# Designing a minibinder for a charged surface on GDP-mannose pyrophosphatase

How does a small protein grip a surface made mostly of charged and polar groups? This site on a bacterial GDP-mannose pyrophosphatase offers a helical patch where glutamates and arginines surround a leucine, bordered by loops rich in acidic side chains. Such groups are already well served by water, so a binder that covers them must supply replacement hydrogen bonds while making use of the little nonpolar surface available. All structures and binding effects described here are computed, not measured.

Target sequence: MTLLTEEKISGILVYDGCLLKVHRDEVKLPNGKISIREYIHHPGAVVVLPFLEEGDVILERQFRYPASQVFIECPAGKIDPGESPEETARRELLEETGYTCRELRYLGKTHPGIGYTDEIIYLYEGYGLSLQEVNRDDDEFLEIFHVPFEEARQMVLRGEITDAKSVAAILLSYENRRSESGIQGEY

Starting design, a helical minibinder of 64 residues: MIERFERELRSFRGLPDREFFREFRKLRREFKEFFEKNGLDYYYYRRDFYRLFFEILEERAKRR

Structure prediction before any mutation:
């Protein structure tokens, strides 16, 4: 453990923005040398891959300003102060798609940028979906659509879905479902 | 003041599903507008509002 650990010597918050909290630390490396680490503190997020009764999944189209393009994504959002990942998943699914779900299944977690952020994204599948509301115009800057799960997987394979958290959720879900349906005794 | 929103949300417990979710959406909008109008951080306070909503939703499911 200590052979790989870096120790913080000092640090400052160099940018305190509306989204990004950028830190710059001096650290002591395992060999005793000093180095600089720049990173972004992040509260964490969730992703939900929501399954409709017929086997379709719900996806979104959303413009992402930094890359300046529309992405196809699973419903997702940041964790609010004091919220658990599961609470966040249910709230974000409802707010973005209008659906509630009876069951969330945990798929795992990913770290989207371990070289520059401590962000963790918790991945879920959603089942037992019920549509509770119609989206409203005043904050609707995303488009909801449904596709068969296999088509969503093919969209990943064809490079039409490139959002990392959505790729992870879809492919992990595929692996889990494949294991459950035909290959008993593997993981 | 938050108690008012909680009391109103609890009053939806017995409504039919379609009406329950319709009234919830209206109340959520009112809750958000109230906090924004009074200079309060909606995103900080919505946790407890949603916890109550999902608690009621679970109770309704058990009654079936």
């Amino acid at each position: 453990m200590t052979l790989l650990t870096e120790e913080k010597i000092s640090g400052i918050l160099v940018y305190d923005g509306c989204l990004l909290k950028v830190h710059r630390d001096e650290v002591k490396l395992p060999n005793g040398k000093i180095s600089i680490r720049e990173y972004i503190h992040h509260p964490g997020a969730v992703v939900v891959l929501p399954f409709l009764e017929e086997g379709d999944v719900i996806l979104e189209r959303q413009f992402r300003y930094p890359a300046s393009q529309v992405f196809i994504e699973c419903p997702a959002g940041k964790i609010d102060p004091g919220e658990s990942p599961e609470e966040t998943a249910r709230r974000e699914l409802l707010e973005e798609t209008g659906y509630t779900c009876r069951e969330l299944r945990y798929l795992g977690k990913t770290h989207p940028g371990i070289g520059y952020t401590d962000e963790i994204i918790y991945l879920y599948e959603g089942y037992g979906l019920s549509l509770q509301e119609v989206n409203r115009d005043d904050d609707e800057f995303l488009e909801i659509f449904h596709v068969p799960f296999e088509e969503a997987r093919q969209m990943v394979l064809r490079g039409e879905i490139t959002d990392a958290k959505s790729v992870a959720a879809i492919l992990l879900s595929y692996e889990n479902r494949r294991s459950e349906s035909g290959i008993q005794g593997e993981y | 003041m938050i108690e008012r929103f909680e009391r109103e949300l609890r009053s939806f417990r017995g409504l039919p599903d379609r009406e329950f979710f319709r009234e919830f959406r209206k109340l959520r909008r009112e809750f958000k507008e109230f906090f924004e109008k009074n200079g309060l951080d909606y995103y900080y306070y919505r946790r407890d509002f949603y916890r109550l909503f999902f608690e009621i939703l679970e109770e309704r499911a058990k009654r079936r």

Each step applies one or more mutations to the running best and is compared with it. Mutations always belong to the binder, and every residue numbered 80 or above belongs to the target.

## Helix 3 and the target's acidic residues

What does R51N, in the middle of the binder's helix 3, do to the starting design? Predicted affinity falls. R51 packs against target E87, forms a salt bridge with it and hydrogen bonds to the backbone of G82. The asparagine variant cannot be placed on the target with confidence. Asparagine is shorter and uncharged, so it probably cannot serve both the carboxylate and the loop. R51 stays.

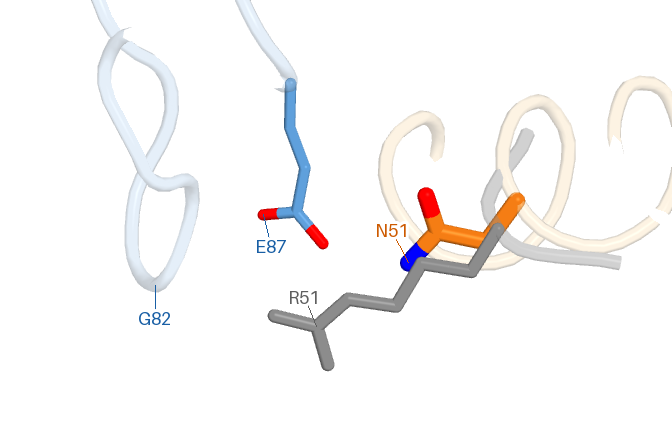
R51N beside target G82 and E87, with the old side chain in gray, the new one in orange and the target's residues in blue. These views use one predicted model apiece and draw its polar contacts as dashes; the text counts only contacts that most of the models share.

How does R29E+R46D+Y50M fare? It is a poorer predicted binder than the start and is set aside. R29, on helix 2, has no steady target contact here. On helix 3, R46 forms salt bridges with target D80 and E95, while lying against the like-charged R91. Y50 rests on R91 and E95 and hydrogen bonds to E95. The variant has no reliable binding position, but aspartate would bring negative charge toward acidic residues, and methionine lacks the tyrosine hydroxyl. Both are plausible costs, though the step does not separate the three mutations.

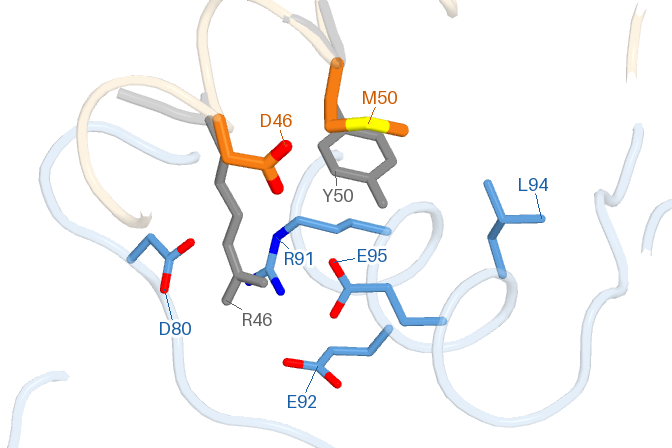
R46D and Y50M, laid onto the earlier design's pose, with target D80, R91, E92, L94 and E95.

What follows from R47K, which exchanges one positive side chain for another on helix 3? Computed binding goes up, and this variant becomes the running best. R47 lies against target G82 and E83. Lysine keeps that packing, extends it to P81 and donates a hydrogen bond to the P81 backbone. Binder Y44 also comes to rest on P81. The compact amino group may suit this loop better than arginine's broad, flat tip.

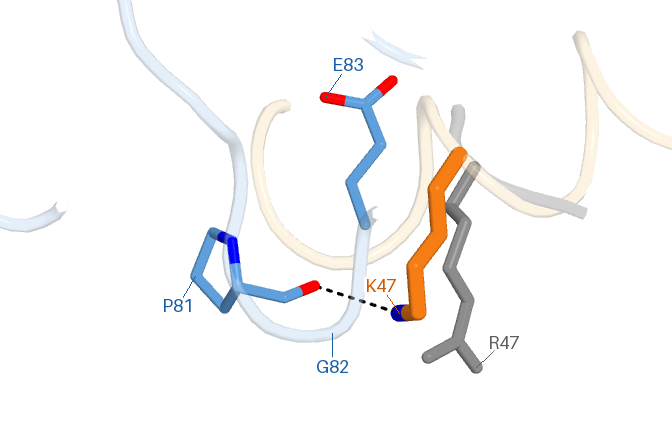
R47K next to target P81, G82 and E83.

## Helix 2 and the early turns of helix 3

What is the effect of F21M on helix 2? The result is a better predicted binder, so M21 is carried forward with K47. Both phenylalanine and methionine pack against target Q132, and a flexible chain may adapt to this polar loop more easily than a rigid ring. The contacts themselves do not explain the gain. In fact, the Y44 contact and the K47 hydrogen bond to P81 both disappear, which suggests that neither is essential.

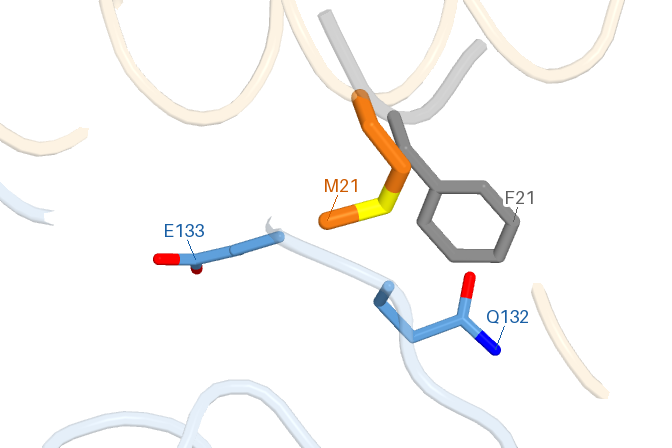
F21M near target Q132 and E133.

How does the design respond to Y43G, early in helix 3? Computed binding goes down, and the mutation is dropped. Y43 leans on target D80, whereas glycine only grazes D80 and P81. Y44 regains its contact with P81, but that does not make up the difference. Removing the side chain probably costs packing, and the flexible backbone of glycine may also destabilize the helix.

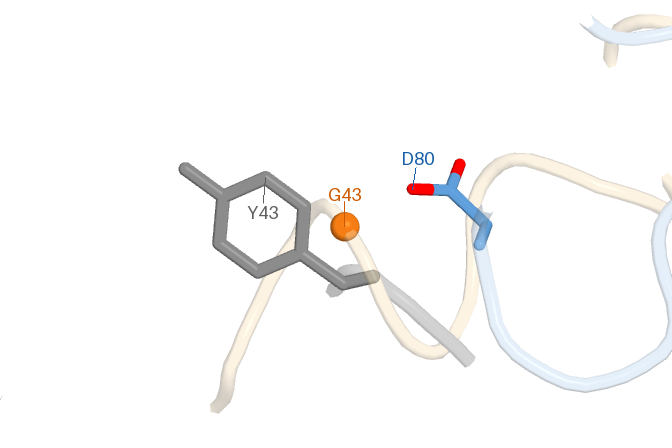
Y43G beside target D80.

What comes of M21N+F24V+Y42F? Predicted affinity falls, leaving the running best unchanged. On helix 2, position 21 moves from target Q132 to V134, and position 24 trades a faint contact with L94 for packing against V134. Position 42, on helix 3, has no lasting contact with either ring. Y50 gains L94, but R25 loses its packing on E133 and L57 leaves T100. The smaller residues on helix 2 may let the binder settle differently, although no single mutation can be blamed.

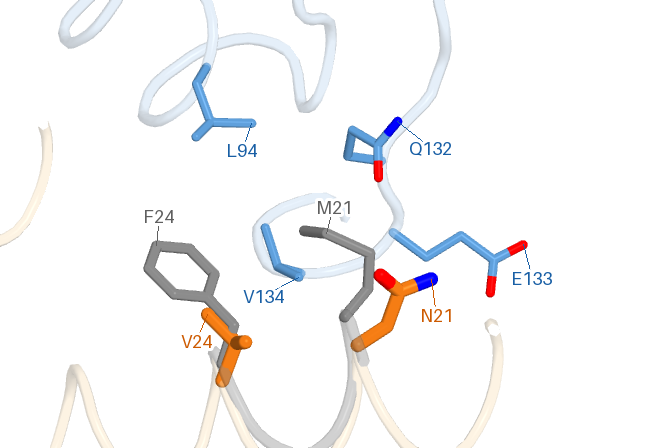
M21N and F24V with target L94, Q132, E133 and V134.

Where does R29K, also on helix 2, leave the design? Computed binding is about the same, and R29 is retained. In the running best, R29 forms a salt bridge with target D137. Lysine finds no steady partner, while K47 recovers its hydrogen bond to the P81 backbone. These changes may offset each other, or the salt bridge may be worth little, as is common where water competes at the rim of an interface.

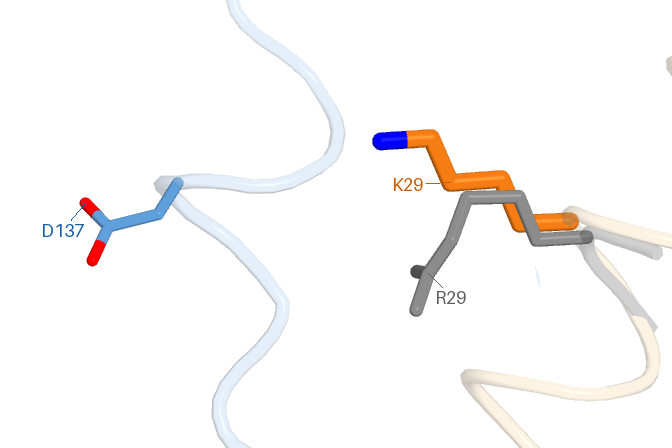
R29K near target D137.

## The length of helix 3 and a binder loop

What happens with R46K+K47Q+L57N, all on helix 3? Predicted affinity falls sharply, and none of the three is kept. In the running best, R46 pairs with target D80 and E95, K47 lies along G82 and E83, and L57 packs against T100. How the variant would sit is uncertain. Lysine may span the carboxylates less well than arginine, glutamine removes a positive charge beside an acidic loop, and asparagine replaces a nonpolar surface with a polar one. Any of these could contribute.

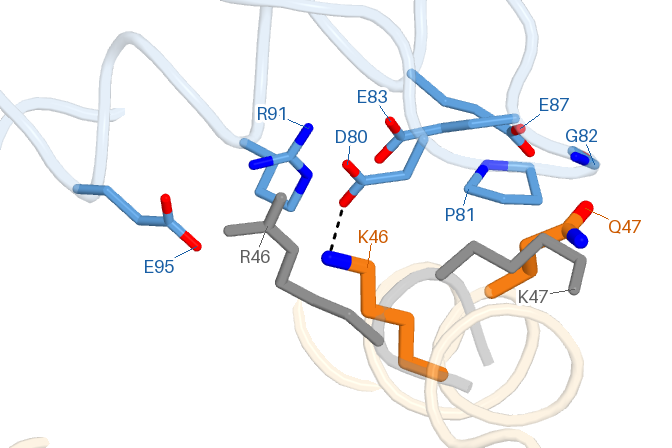
R46K and K47Q among target D80, P81, G82, E83, E87, R91 and E95.

What does R13A, in a binder loop, do? Predicted affinity holds roughly level, and the running best stays as it is. Neither arginine nor alanine makes a steady contact with the target, which probably explains why losing a long, charged side chain matters so little here.

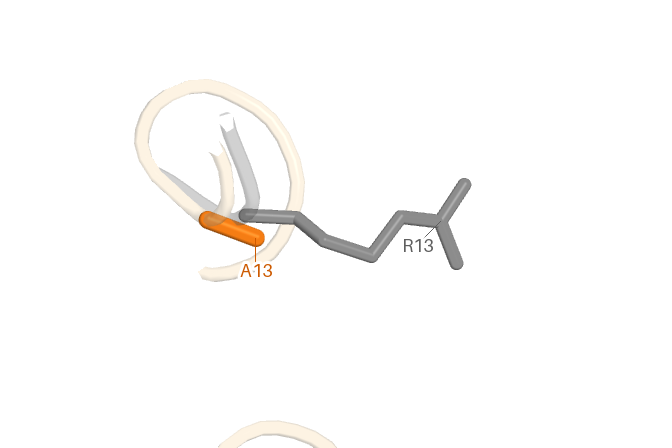
R13A, with no target residue close enough to be drawn.

How does F53Y, which adds a hydroxyl to a ring on helix 3, turn out? The variant is a far poorer predicted binder, so F53 remains. Both rings pack against target L94. Elsewhere, Y50 picks up L94 and R25 loses its packing on E133, modest shifts that do not account for so large a drop. One possibility is that the hydroxyl is drawn out of water beside the leucine without finding a hydrogen bond partner.

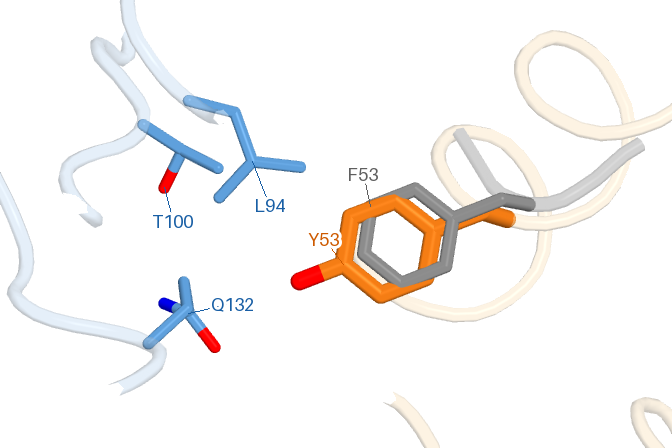
F53Y with target L94, T100 and Q132.

And L57V, one turn farther along the helix? Computed binding goes down, and leucine stays. L57 reaches target T100, while valine makes no consistent contact. Valine is just as nonpolar in character, but it is probably too short to cross the gap, and its branching next to the backbone is less suited to a helix.

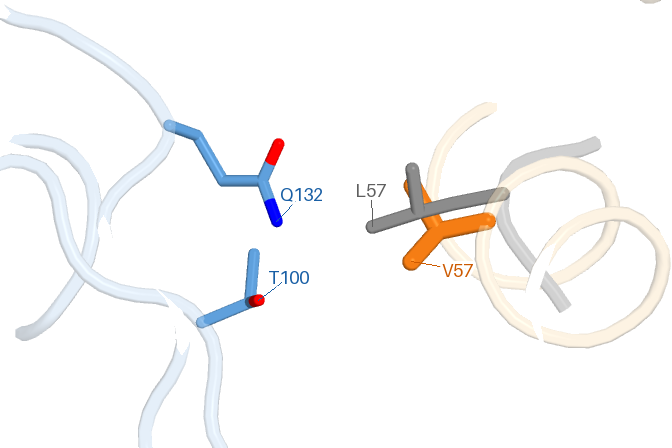
L57V near target T100 and Q132.

What is the result of K47R+F53L+F54Y? Computed binding goes down steeply, and the combination is discarded. Beforehand, K47 rests on target G82 and E83, F53 on L94, and F54 on R90 and R91. Afterward, no dependable arrangement of the complex emerges. K47R reverses an earlier gain, leucine may cover L94 less fully than a ring, and tyrosine adds a hydroxyl that needs room and a partner. The share belonging to each is unknown.

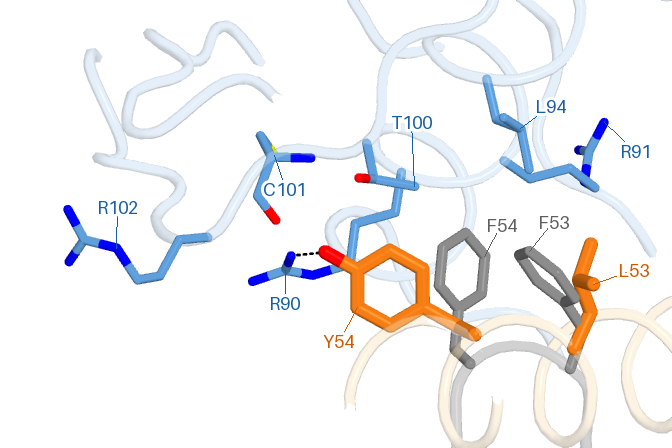
F54Y and F53L with target R90, R91, L94, T100, C101 and R102.

## The edges and center of the binding face

How does R13A+Y43K+L57M compare with the running best? Predicted affinity rises, and all three mutations are carried forward. Position 13 still has no steady contact. K43 packs against target D80 as the tyrosine did, and its positive charge may suit that acidic neighbor, though no salt bridge appears. M57 gives up T100 and just brushes Q132, while Y44 returns to P81. Since R13A alone made little difference, the gain more likely involves Y43K, L57M or both. Evidently a design can improve without the T100 contact, so its loss may not be the whole explanation for L57V.

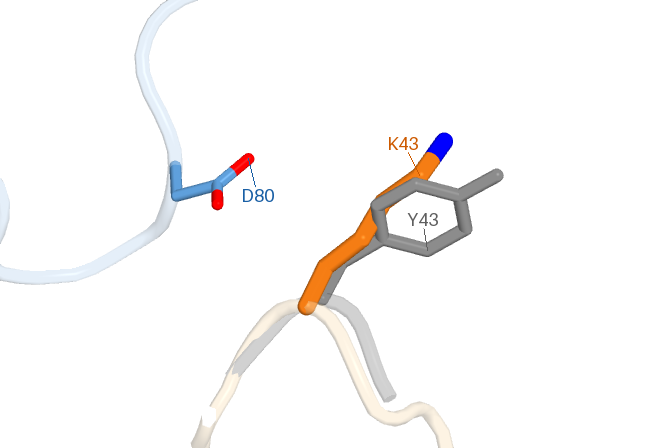
Y43K beside target D80.

What does R18K+Y44V bring? This variant is a better predicted binder and becomes the running best. Position 18, on helix 2, has no steady target partner before or after. On helix 3, Y44 packs against target P81, which valine only skims. The contacts offer no clear reason for the improvement, and neither mutation can be credited alone.

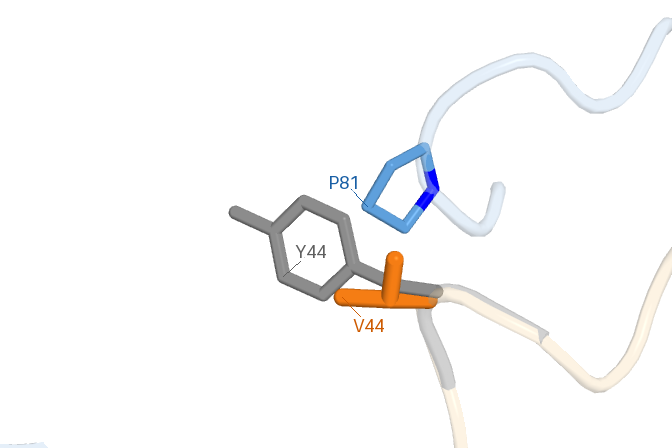
Y44V next to target P81.

What about Y50V, in the middle of helix 3? Predicted affinity falls a long way, and Y50 is kept. Tyrosine lies across target R91 and E95 and hydrogen bonds to E95, whereas the valine variant has no trustworthy placement on the target. A short side chain with neither ring nor hydroxyl probably forfeits both roles, though this step cannot say which matters more.

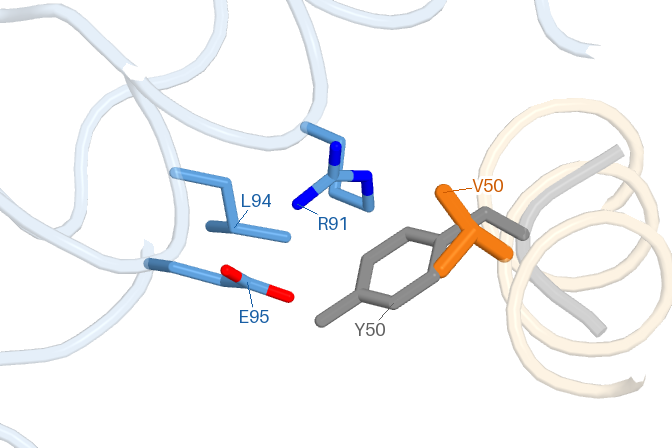
Y50V with target R91, L94 and E95.

## The whole interface

The overall best design carries R13A+R18K+F21M+Y43K+Y44V+R47K+L57M. It is a far better predicted binder than the start, and its interface is modelled with confidence.

Its sequence: MIERFERELRSFAGLPDKEFMREFRKLRREFKEFFEKNGLDYKVYRKDFYRLFFEIMEERAKRR

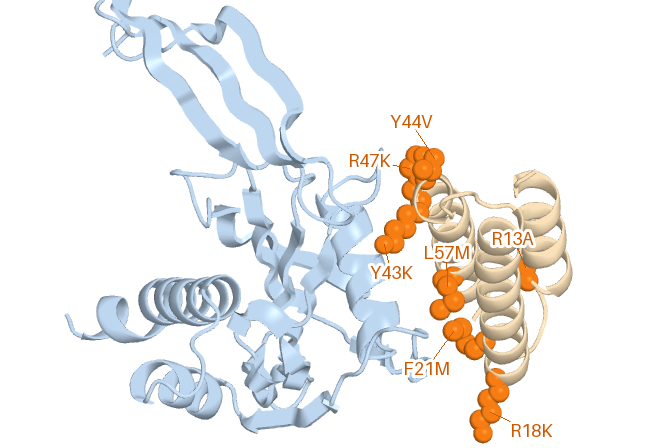
The whole final complex, with the target in pale blue, the binder in pale orange and the side chains that differ from the start as orange spheres.

The predictions favor a helix 3 that presents positive charges and aromatic rings side by side. Arginine at 46 pairs with target D80 and E95, and arginine at 51 joins E87 to the backbone of G82. Tyrosine at 50 covers R91 and hydrogen bonds to E95, while phenylalanines at 53 and 54 cover L94 and the R90 and R91 pair, respectively. Single mutations support the choice of Y50, R51 and F53. The case for R46 and F54 rests on their contacts and on combined mutations.

Around this core, the predictions favor lysine at 47 against target G82 and E83, and methionine at 21 against Q132, with binder R25 forming a salt bridge to E133. Methionine at 57 also packs against Q132 in the final model, but like K43 and V44 it is supported only as part of a combination. Positions 13 and 29 tolerate the single substitutions tried.

The changes to avoid, as far as computed binding shows, are short side chains at 50, 51 or 57, glycine at 43 and a hydroxyl on the ring at 53. Negative charge at 46, facing the target's carboxylates, is probably a poor choice too.